# Substitutions in a minibinder against ribosomal protein uL24

The binder covered a surface of the bacterial large ribosomal subunit protein uL24 made mostly of strands, where hydrophobic side chains lay among lysines and small polar residues. An 83-residue minibinder, it met this surface with its first and third helices.

Target sequence: MERARAMKMNIRKGDTVKVISGRDKGKQGEALSVSPTSGKVVVHQVNMARKAVKPDPKKNPQGGIIEMPAPIQASNLKLVCPRCEKPTKVKRSKDAEGKSSRKCGKCGELIDG

Starting binder sequence: DDELEFMLYPQIVEFLFKKAGEARTVEDYERGLKELEEKFKNILDYAKSQGADELTIRILKAVIKSALSQYKRLLEMEKAANQ

Structure prediction before any mutation:
């Protein structure tokens, strides 16, 4: 049972995000997995971990490479608003019923729905 | 919730890398592909049993499809190397 303090995450799986710092700065991709506990996100085509398949001189002399995205700190990412298509700061608001929603900090439109 | 897929994603990556790294012959790759398909089906079944929503299942399926496609490419490379 995880007792670690969970962080409030502004990025949800399925969001388009842009890398704003680090090696992959400027790349965009879909958030595939989000961990509030670690503050990390797996983003399609970002922070790729690679595995080289070793050549076998007699049977597979050239080898090959496979790759899968590895987690990246959420602080290196910004959400790309589906409405205005710009990286933005997320604002949270509640309706009269107390239900939380995400708003784009630039265009003000609802991100969820 | 979000921790479910974050726990499952490394299992996909680690098993893919393990099977790709240990295969040596066409037969190894063919057996490995069947093992990958079975493991990944079990991961999807587990996610469904834990109440994963449609978005989670769709994302896991896309990740699995990518993993299998890359492994199949290695299999085809091995077949070509043996011709």
């Amino acid at each position: 049972m995880e007792r670690a303090r969970a962080m409030k995450m502004n990025i949800r799986k399925g969001d388009t995000v842009k890398v704003i710092s680090g090696r992959d700065k400027g790349k965009q991709g879909e958030a595939l997995s989000v961990s509030p506990t670690s503050g990390k996100v797996v983003v399609h085509q970002v922070n790729m971990a690679r595995k080289a398949v070793k050549p076998d001189p007699k049977k597979n002399p050239q080898g090959g490479i496979i790759e899968m995205p590895a987690p990246i700190q959420a602080s290196n990412l910004k959400l790309v608003c589906p409405r205005c298509e710009k990286p933005t700061k997320v604002k949270r608001s509640k309706d009269a019923e107390g239900k939380s929603s995400r708003k784009c900090g630039k265009c003000g439109e609802l991100i969820d729905g | 919730d979000d921790e479910l897929e974050f726990m499952l994603y490394p299992q996909i990556v680690e098993f893919l890398f393990k099977k790709a790294g240990e295969a040596r012959t066409v037969e190894d790759y063919e057996r490995g592909l069947k093992e990958l398909e079975e493991k990944f089906k079990n991961i999807l079944d587990y996610a469904k049993s834990q109440g994963a929503d449609e978005l989670t299942i769709r994302i896991l399926k896309a990740v699995i499809k990518s993993a299998l496609s890359q492994y199949k490419r290695l299999l085809e490379m091995e077949k070509a190397a043996n011709q």

All structures and binding outcomes here were inferred from a predictive model, not measured. Each round made one substitution in the template, the best design up to that point.

## Round 1: Leu16 to Phe

Leu16, in the binder's first helix, packed against target Ile66 and Met68. The model predicted that the Phe mutant should bind far less avidly than the template. It could not place the mutant on the target with confidence, so perhaps the rigid ring was too bulky for a space that suited leucine.

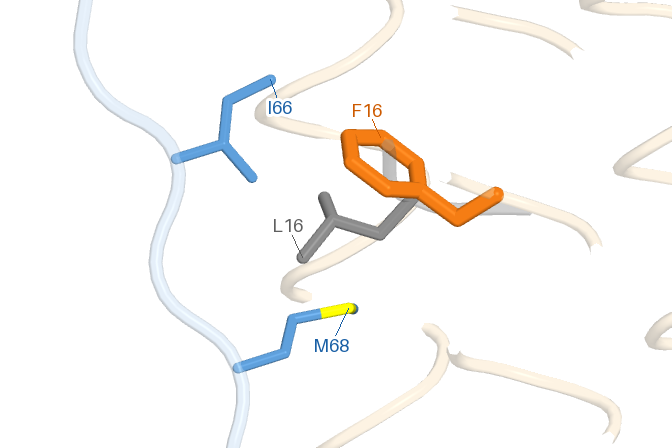
Binder Leu16 to Phe beside target Ile66 and Met68, with the old side chain gray, the new one orange and target residues blue. Only one of the repeated predictions is pictured each time, with dashes for its possible hydrogen bonds; the text counts only contacts that most of the models share.

## Round 2: Ala20 to Tyr

One helical turn along, Ala20 grazed target Val53 and Ile66. Tyr appeared severely detrimental to predicted binding. Again no reliable complex emerged, plausibly because a large ring here held the helix off the target.

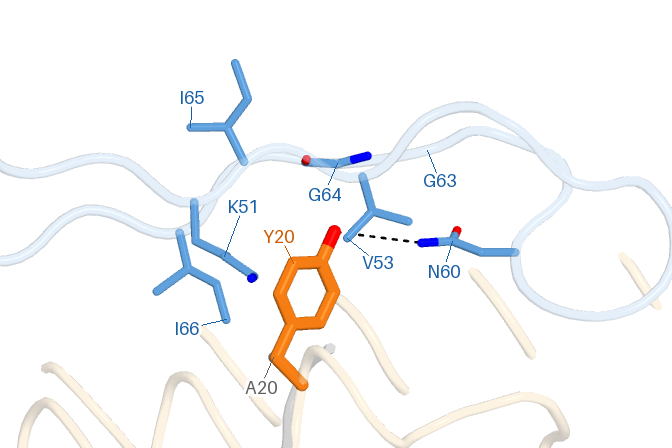
Binder Ala20 to Tyr near target Lys51, Val53 and Ile66.

## Round 3: Thr25 to Tyr

Thr25, in a binder loop, only brushed target Lys59. Tyr was predicted to make the binder neither tighter nor looser, and was not kept. Its contact was just as faint, suggesting a position at the rim with room to spare.

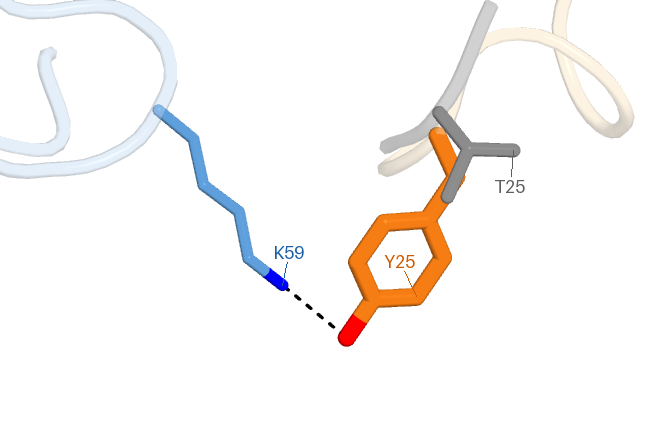
Binder Thr25 to Tyr near target Lys59.

## Round 4: Asp53 to Glu

The binder's loop residue Asp53 lay just within reach of target Lys13. The binder with Glu underperformed the template in the prediction. Glu made no lasting target contact, so the extra methylene may have carried its charge away from the lysine.

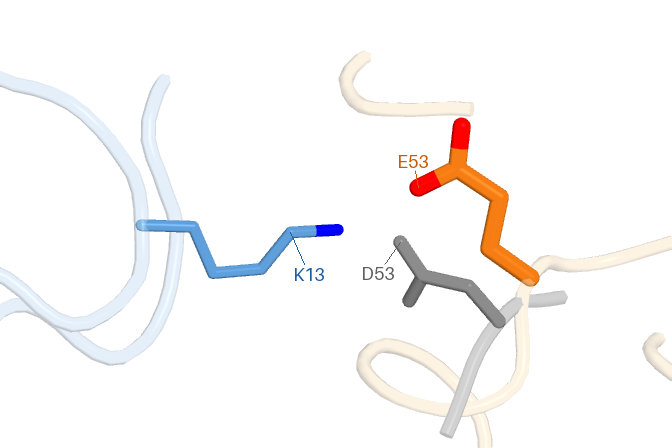
Binder Asp53 to Glu near target Lys13.

## Round 5: Glu3 to Asp

Glu3, at the start of the first helix, hydrogen-bonded to target Ser35 and Thr37. Per the model, binding moved upward with Asp, and this design became the template.

Asp3 lay against target Ser33 and Val34 and hydrogen-bonded to the Val34 backbone, while binder Asp2 took over the bonds to Ser35 and Thr37. Binder Phe6 lost its backbone bond to target Ser33. The shorter side chain seemingly let two acidic residues share this polar edge.

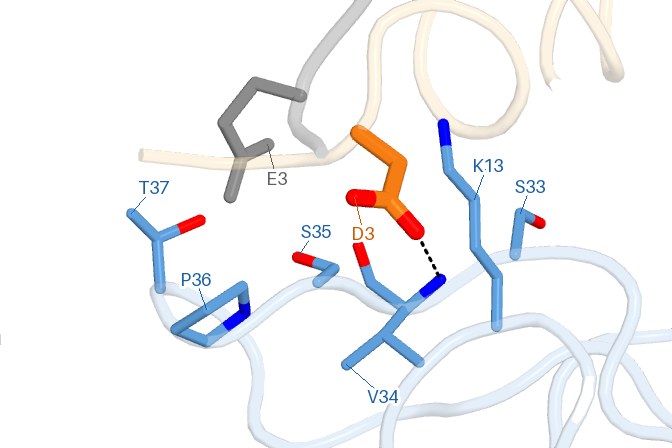
Binder Glu3 to Asp beside target Ser33, Val34, Ser35 and Thr37.

## Round 6: Val13 to Trp

Val13, midway along the first helix, rested on target Met68. The Trp mutant was expected to bind less avidly than the template. Trp reached target Pro69 as well, and new contacts appeared elsewhere, but binder Phe6 lost target Val34 and Lys40, and binder Tyr9 lost Met68. The large ring probably shifted the helix at its neighbors' expense.

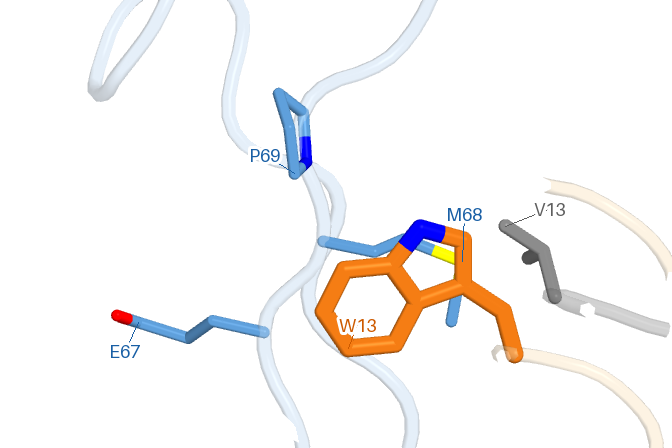
Binder Val13 to Trp beside target Met68 and Pro69.

## Round 7: Glu5 to Asp

Glu5, in the first helix, formed a salt bridge with target Lys13 and touched target Ser33. Asp appeared inconsequential for modelled binding, so Glu stayed. Asp gave up Ser33 but kept the salt bridge, suggesting that charge mattered more than length.

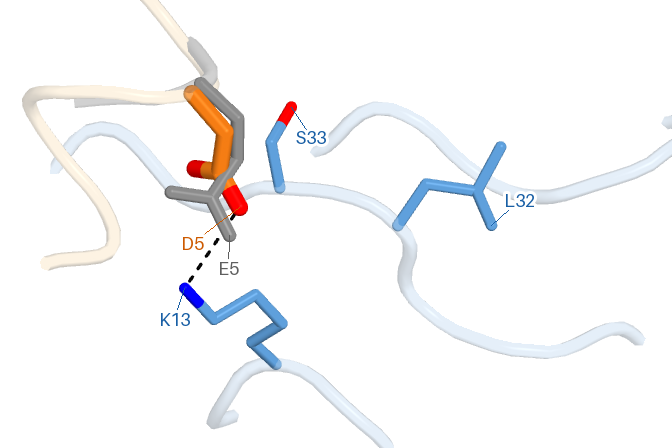
Binder Glu5 to Asp beside target Lys13 and Ser33.

## Round 8: Asp2 to Leu

Binder Asp2 now hydrogen-bonded to target Ser35 and Thr37. Leu was predicted to make the binder looser than the template. It merely skimmed Thr37, and the backbone bond between binder Asp3 and target Val34 disappeared. A hydrocarbon side chain cannot accept hydrogen bonds, which likely explained the loss.

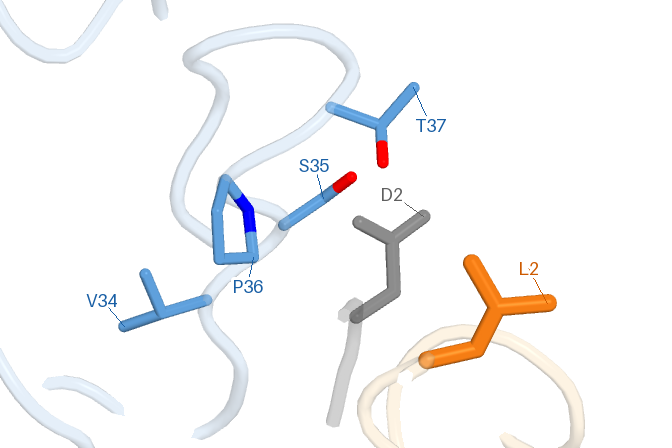
Binder Asp2 to Leu near target Ser35 and Thr37.

## Round 9: Met77 to Val

Met77, in the third helix, leaned on target Gly63. The binder with Val matched the template in the prediction and was not adopted. Val made no persistent target contact, so the touch on glycine had apparently contributed little.

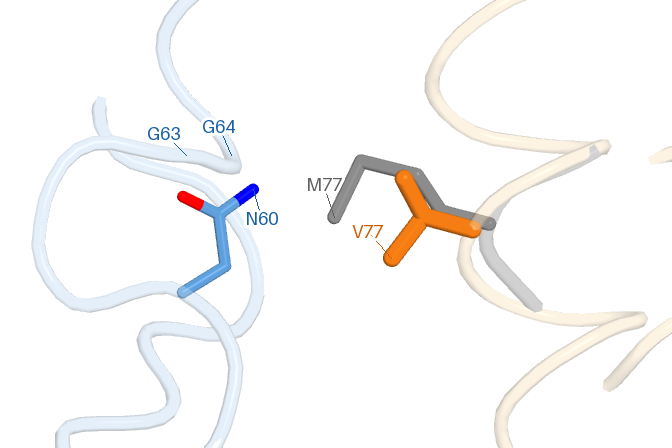
Binder Met77 to Val near target Gly63.

## Round 10: Pro10 to Leu

Pro10 sat within the first helix without any stable target contact. Computed binding moved upward with Leu, giving a new template that carried both Asp3 and Leu10.

Leu10 packed against target Pro71. Binder Asp3 now hydrogen-bonded to target Ser35 and Thr37, while binder Asp2 moved onto target Pro36. The gain may have come from the added hydrophobic contact, from restoring a helical backbone hydrogen bond that proline cannot donate, or from both.

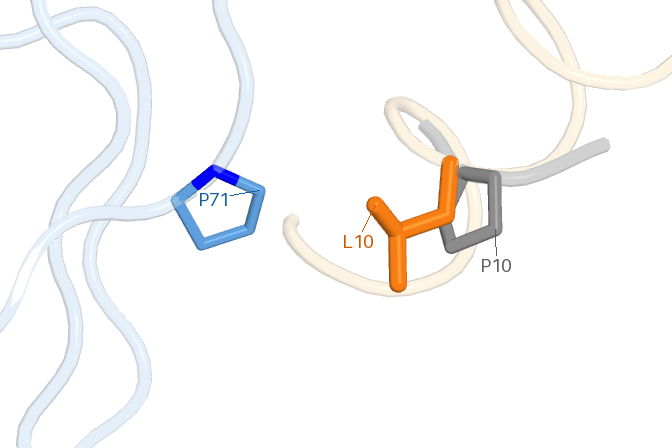
Binder Pro10 to Leu beside target Pro71.

## Round 11: Glu5 to Asp

In the new template, binder Glu5 still paired with target Lys13. By prediction, the Asp mutant should bind about as well as the template, and it was set aside. Asp preserved that salt bridge. Binder Asp53 lost a bridge it had by now formed to Lys13, while binder Arg24 and Glu78 engaged target Lys54, changes that may have offset each other.

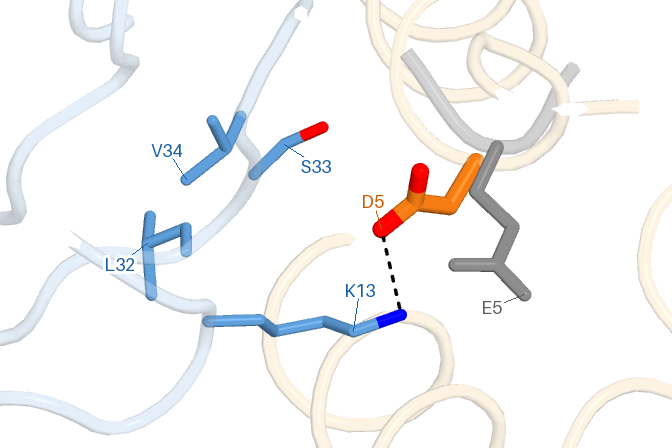
Binder Glu5 to Asp near target Lys13, Leu32 and Ser33.

## Round 12: Tyr71 to Phe

Tyr71, in the third helix, had no regular contact with the target. Phe appeared immaterial to predicted binding and was not retained. It too stayed clear of the target, which presumably had no use for the lost hydroxyl.

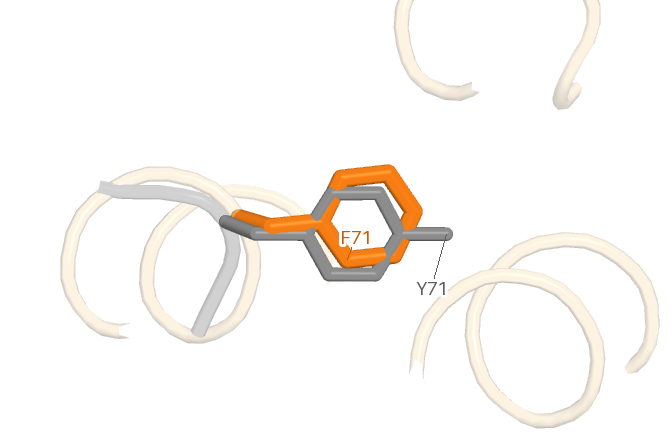
Binder Tyr71 to Phe, with no target residue close enough to draw.

## Round 13: Met7 to Glu

Met7, in the first helix, did not consistently touch the target. Glu was expected to leave the binder neither tighter nor looser, so Met remained. The new charge found no partner on the target, the likely reason it did not matter.

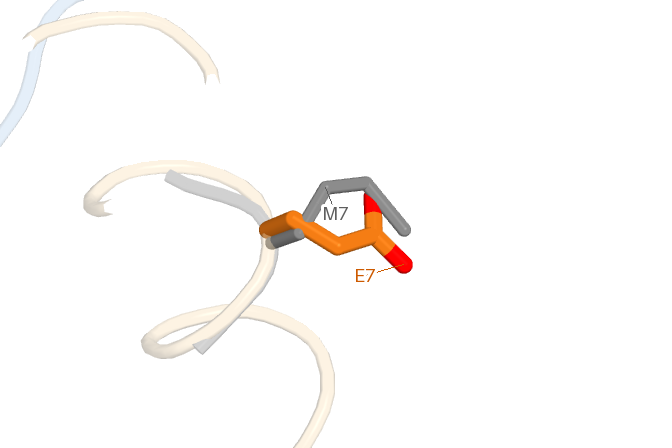
Binder Met7 to Glu, with no target residue near enough to show.

## Round 14: Thr56 to Ile

Thr56, early in the third helix, hydrogen-bonded to target Lys13. The binder with Ile fell short of the template in modelled binding. Ile touched the lysine but could not hydrogen-bond through its side chain. Binder Glu5 and Asp53 lost their salt bridges to Lys13, and binder Ile59 its packing, suggesting that the hydroxyl had helped position the lysine for its other partners.

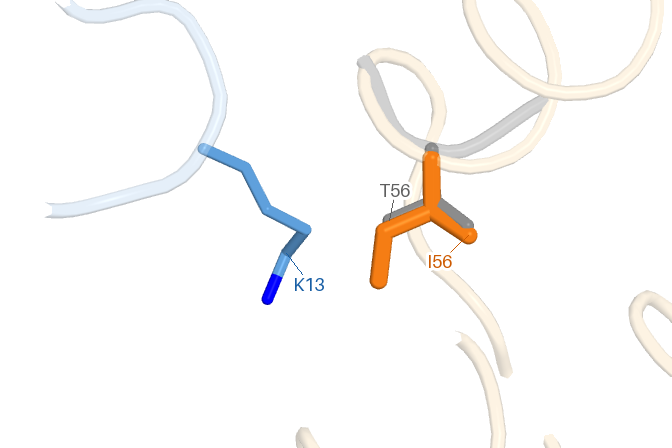
Binder Thr56 to Ile beside target Lys13.

## Round 15: Asp2 to Gln

In this template, binder Asp2 rested against target Val34 and Pro36. Per the model, binding moved neither up nor down with Gln, and Asp was retained. Gln kept the Pro36 contact. With binder Asp3 now supplying the hydrogen bonds, a neutral polar residue apparently sufficed, although Leu had been tested only in an earlier template.

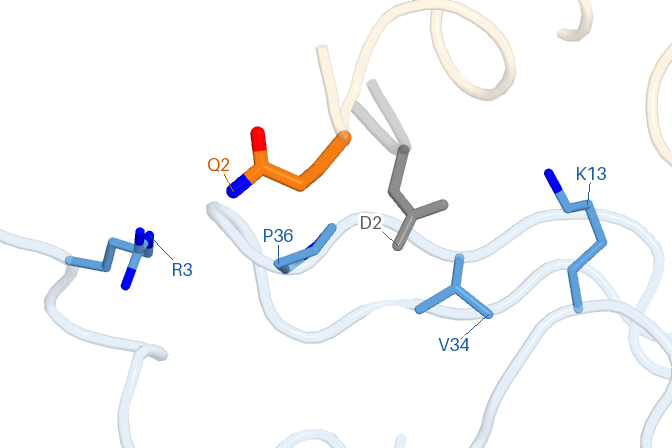
Binder Asp2 to Gln near target Val34 and Pro36.

## Round 16: Ala80 to Glu

Ala80, near the end of the third helix, made no sustained target contact. The Glu mutant was predicted to bind much as the template did and was dropped. Glu also stayed off the target, probably facing solvent.

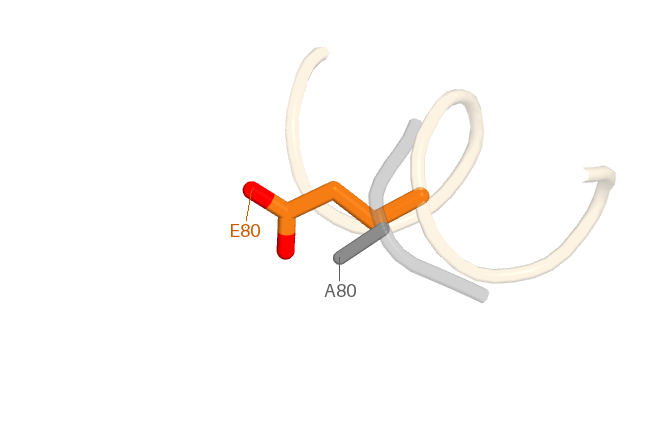
Binder Ala80 to Glu, with no target residue within drawing range.

## Round 17: Leu74 to Ser

Leu74, in the third helix, packed against target Val53, Gly64 and Ile66. Ser appeared to have little bearing on computed binding, and Leu stayed. Ser only grazed Val53 and Ile66, and binder Ala20, Ile59 and Arg73 also lost target contacts. The contacts did not explain this tolerance.

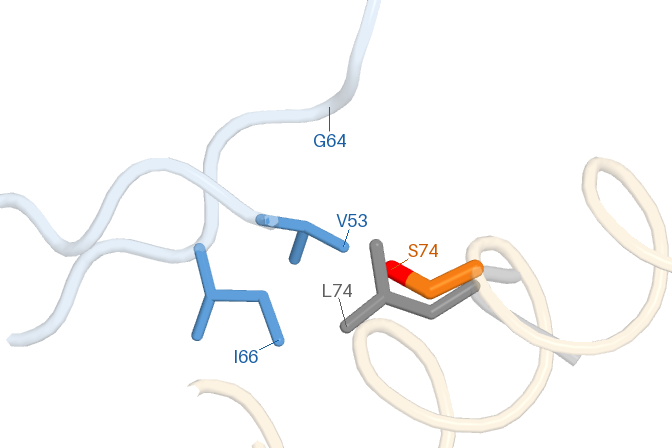
Binder Leu74 to Ser near target Val53, Gly64 and Ile66.

## Round 18: Glu5 to Lys

Binder Glu5 held its salt bridge to target Lys13. Lys was predicted to make a looser binder than the template. It just brushed target Ser33, the bridge was gone, and binder Thr56 lost its hydrogen bond to Lys13. Since Asp had been tolerated, the likely cause was the exchange of an attracting charge for a repelling one.

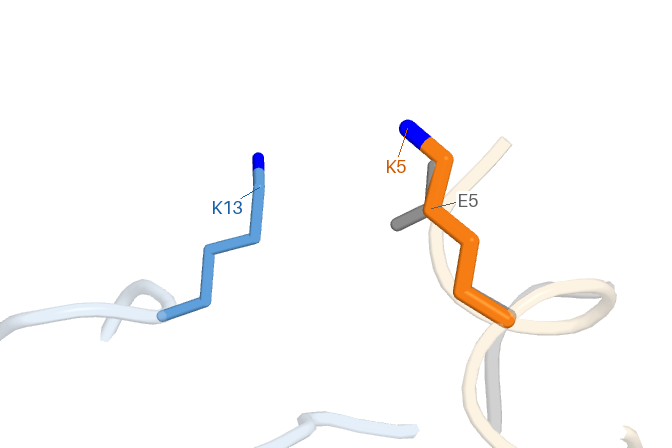
Binder Glu5 to Lys near target Lys13.

## Round 19: Gln70 to Arg

Gln70, in the third helix, packed on target Ile66 and hydrogen-bonded to the backbone of target Glu67. The binder with Arg underperformed the template in the model. Arg kept both contacts and reached target Met68, but binder Arg73 lost its bond to the target Ile65 backbone, and binder Asp53 and Leu74 also lost contacts. The longer side chain may have nudged the helix out of place.

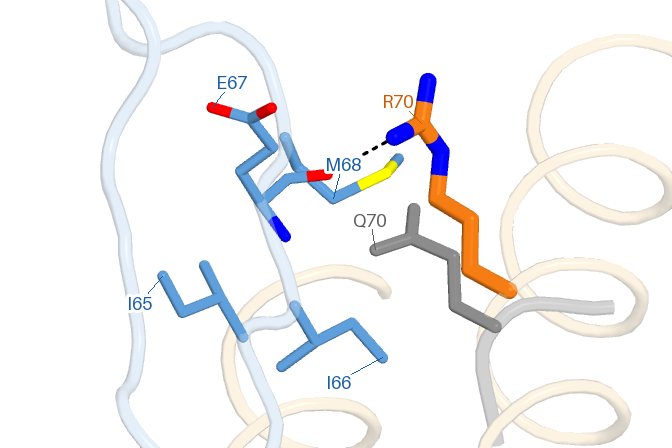
Binder Gln70 to Arg beside target Ile66, Glu67 and Met68.

## What uL24 wants from a binder

The best design combined Glu3 to Asp with Pro10 to Leu. It was predicted to bind far better than the starting design, with a confidently modelled interface.

Final binder sequence: DDDLEFMLYLQIVEFLFKKAGEARTVEDYERGLKELEEKFKNILDYAKSQGADELTIRILKAVIKSALSQYKRLLEMEKAANQ

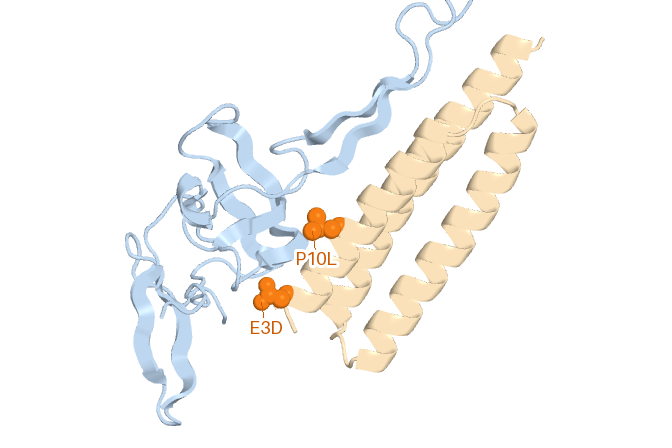
The final complex, with the target pale blue, the binder pale orange and the substituted Asp3 and Leu10 side chains as orange spheres.

The predictions favored a closely fitted hydrophobic face on the first helix. Binder Phe6, Tyr9 and Phe17, never varied, lay across target Val42, Pro69, Ile66 and Met68. Leu suited binder position 10, against target Pro71, better than Pro. Binder positions 13, 16 and 20 favored their small or medium aliphatic residues over the aromatic rings tried.

Around target Lys13, the predictions favored an acid at binder position 5, the short Asp at 53 and the Thr hydroxyl at 56. At target Ser35 and Thr37, they favored Asp at binder position 3 with a polar neighbor at 2. Gln suited binder position 70, along the target backbone, better than Arg, while positions 7, 25, 71, 74, 77 and 80 tolerated the changes tried.

The changes to avoid, by these predictions, were added bulk over target Ile66 and Met68, a positive charge facing target Lys13, and hydrophobic replacements for hydrogen-bonding side chains.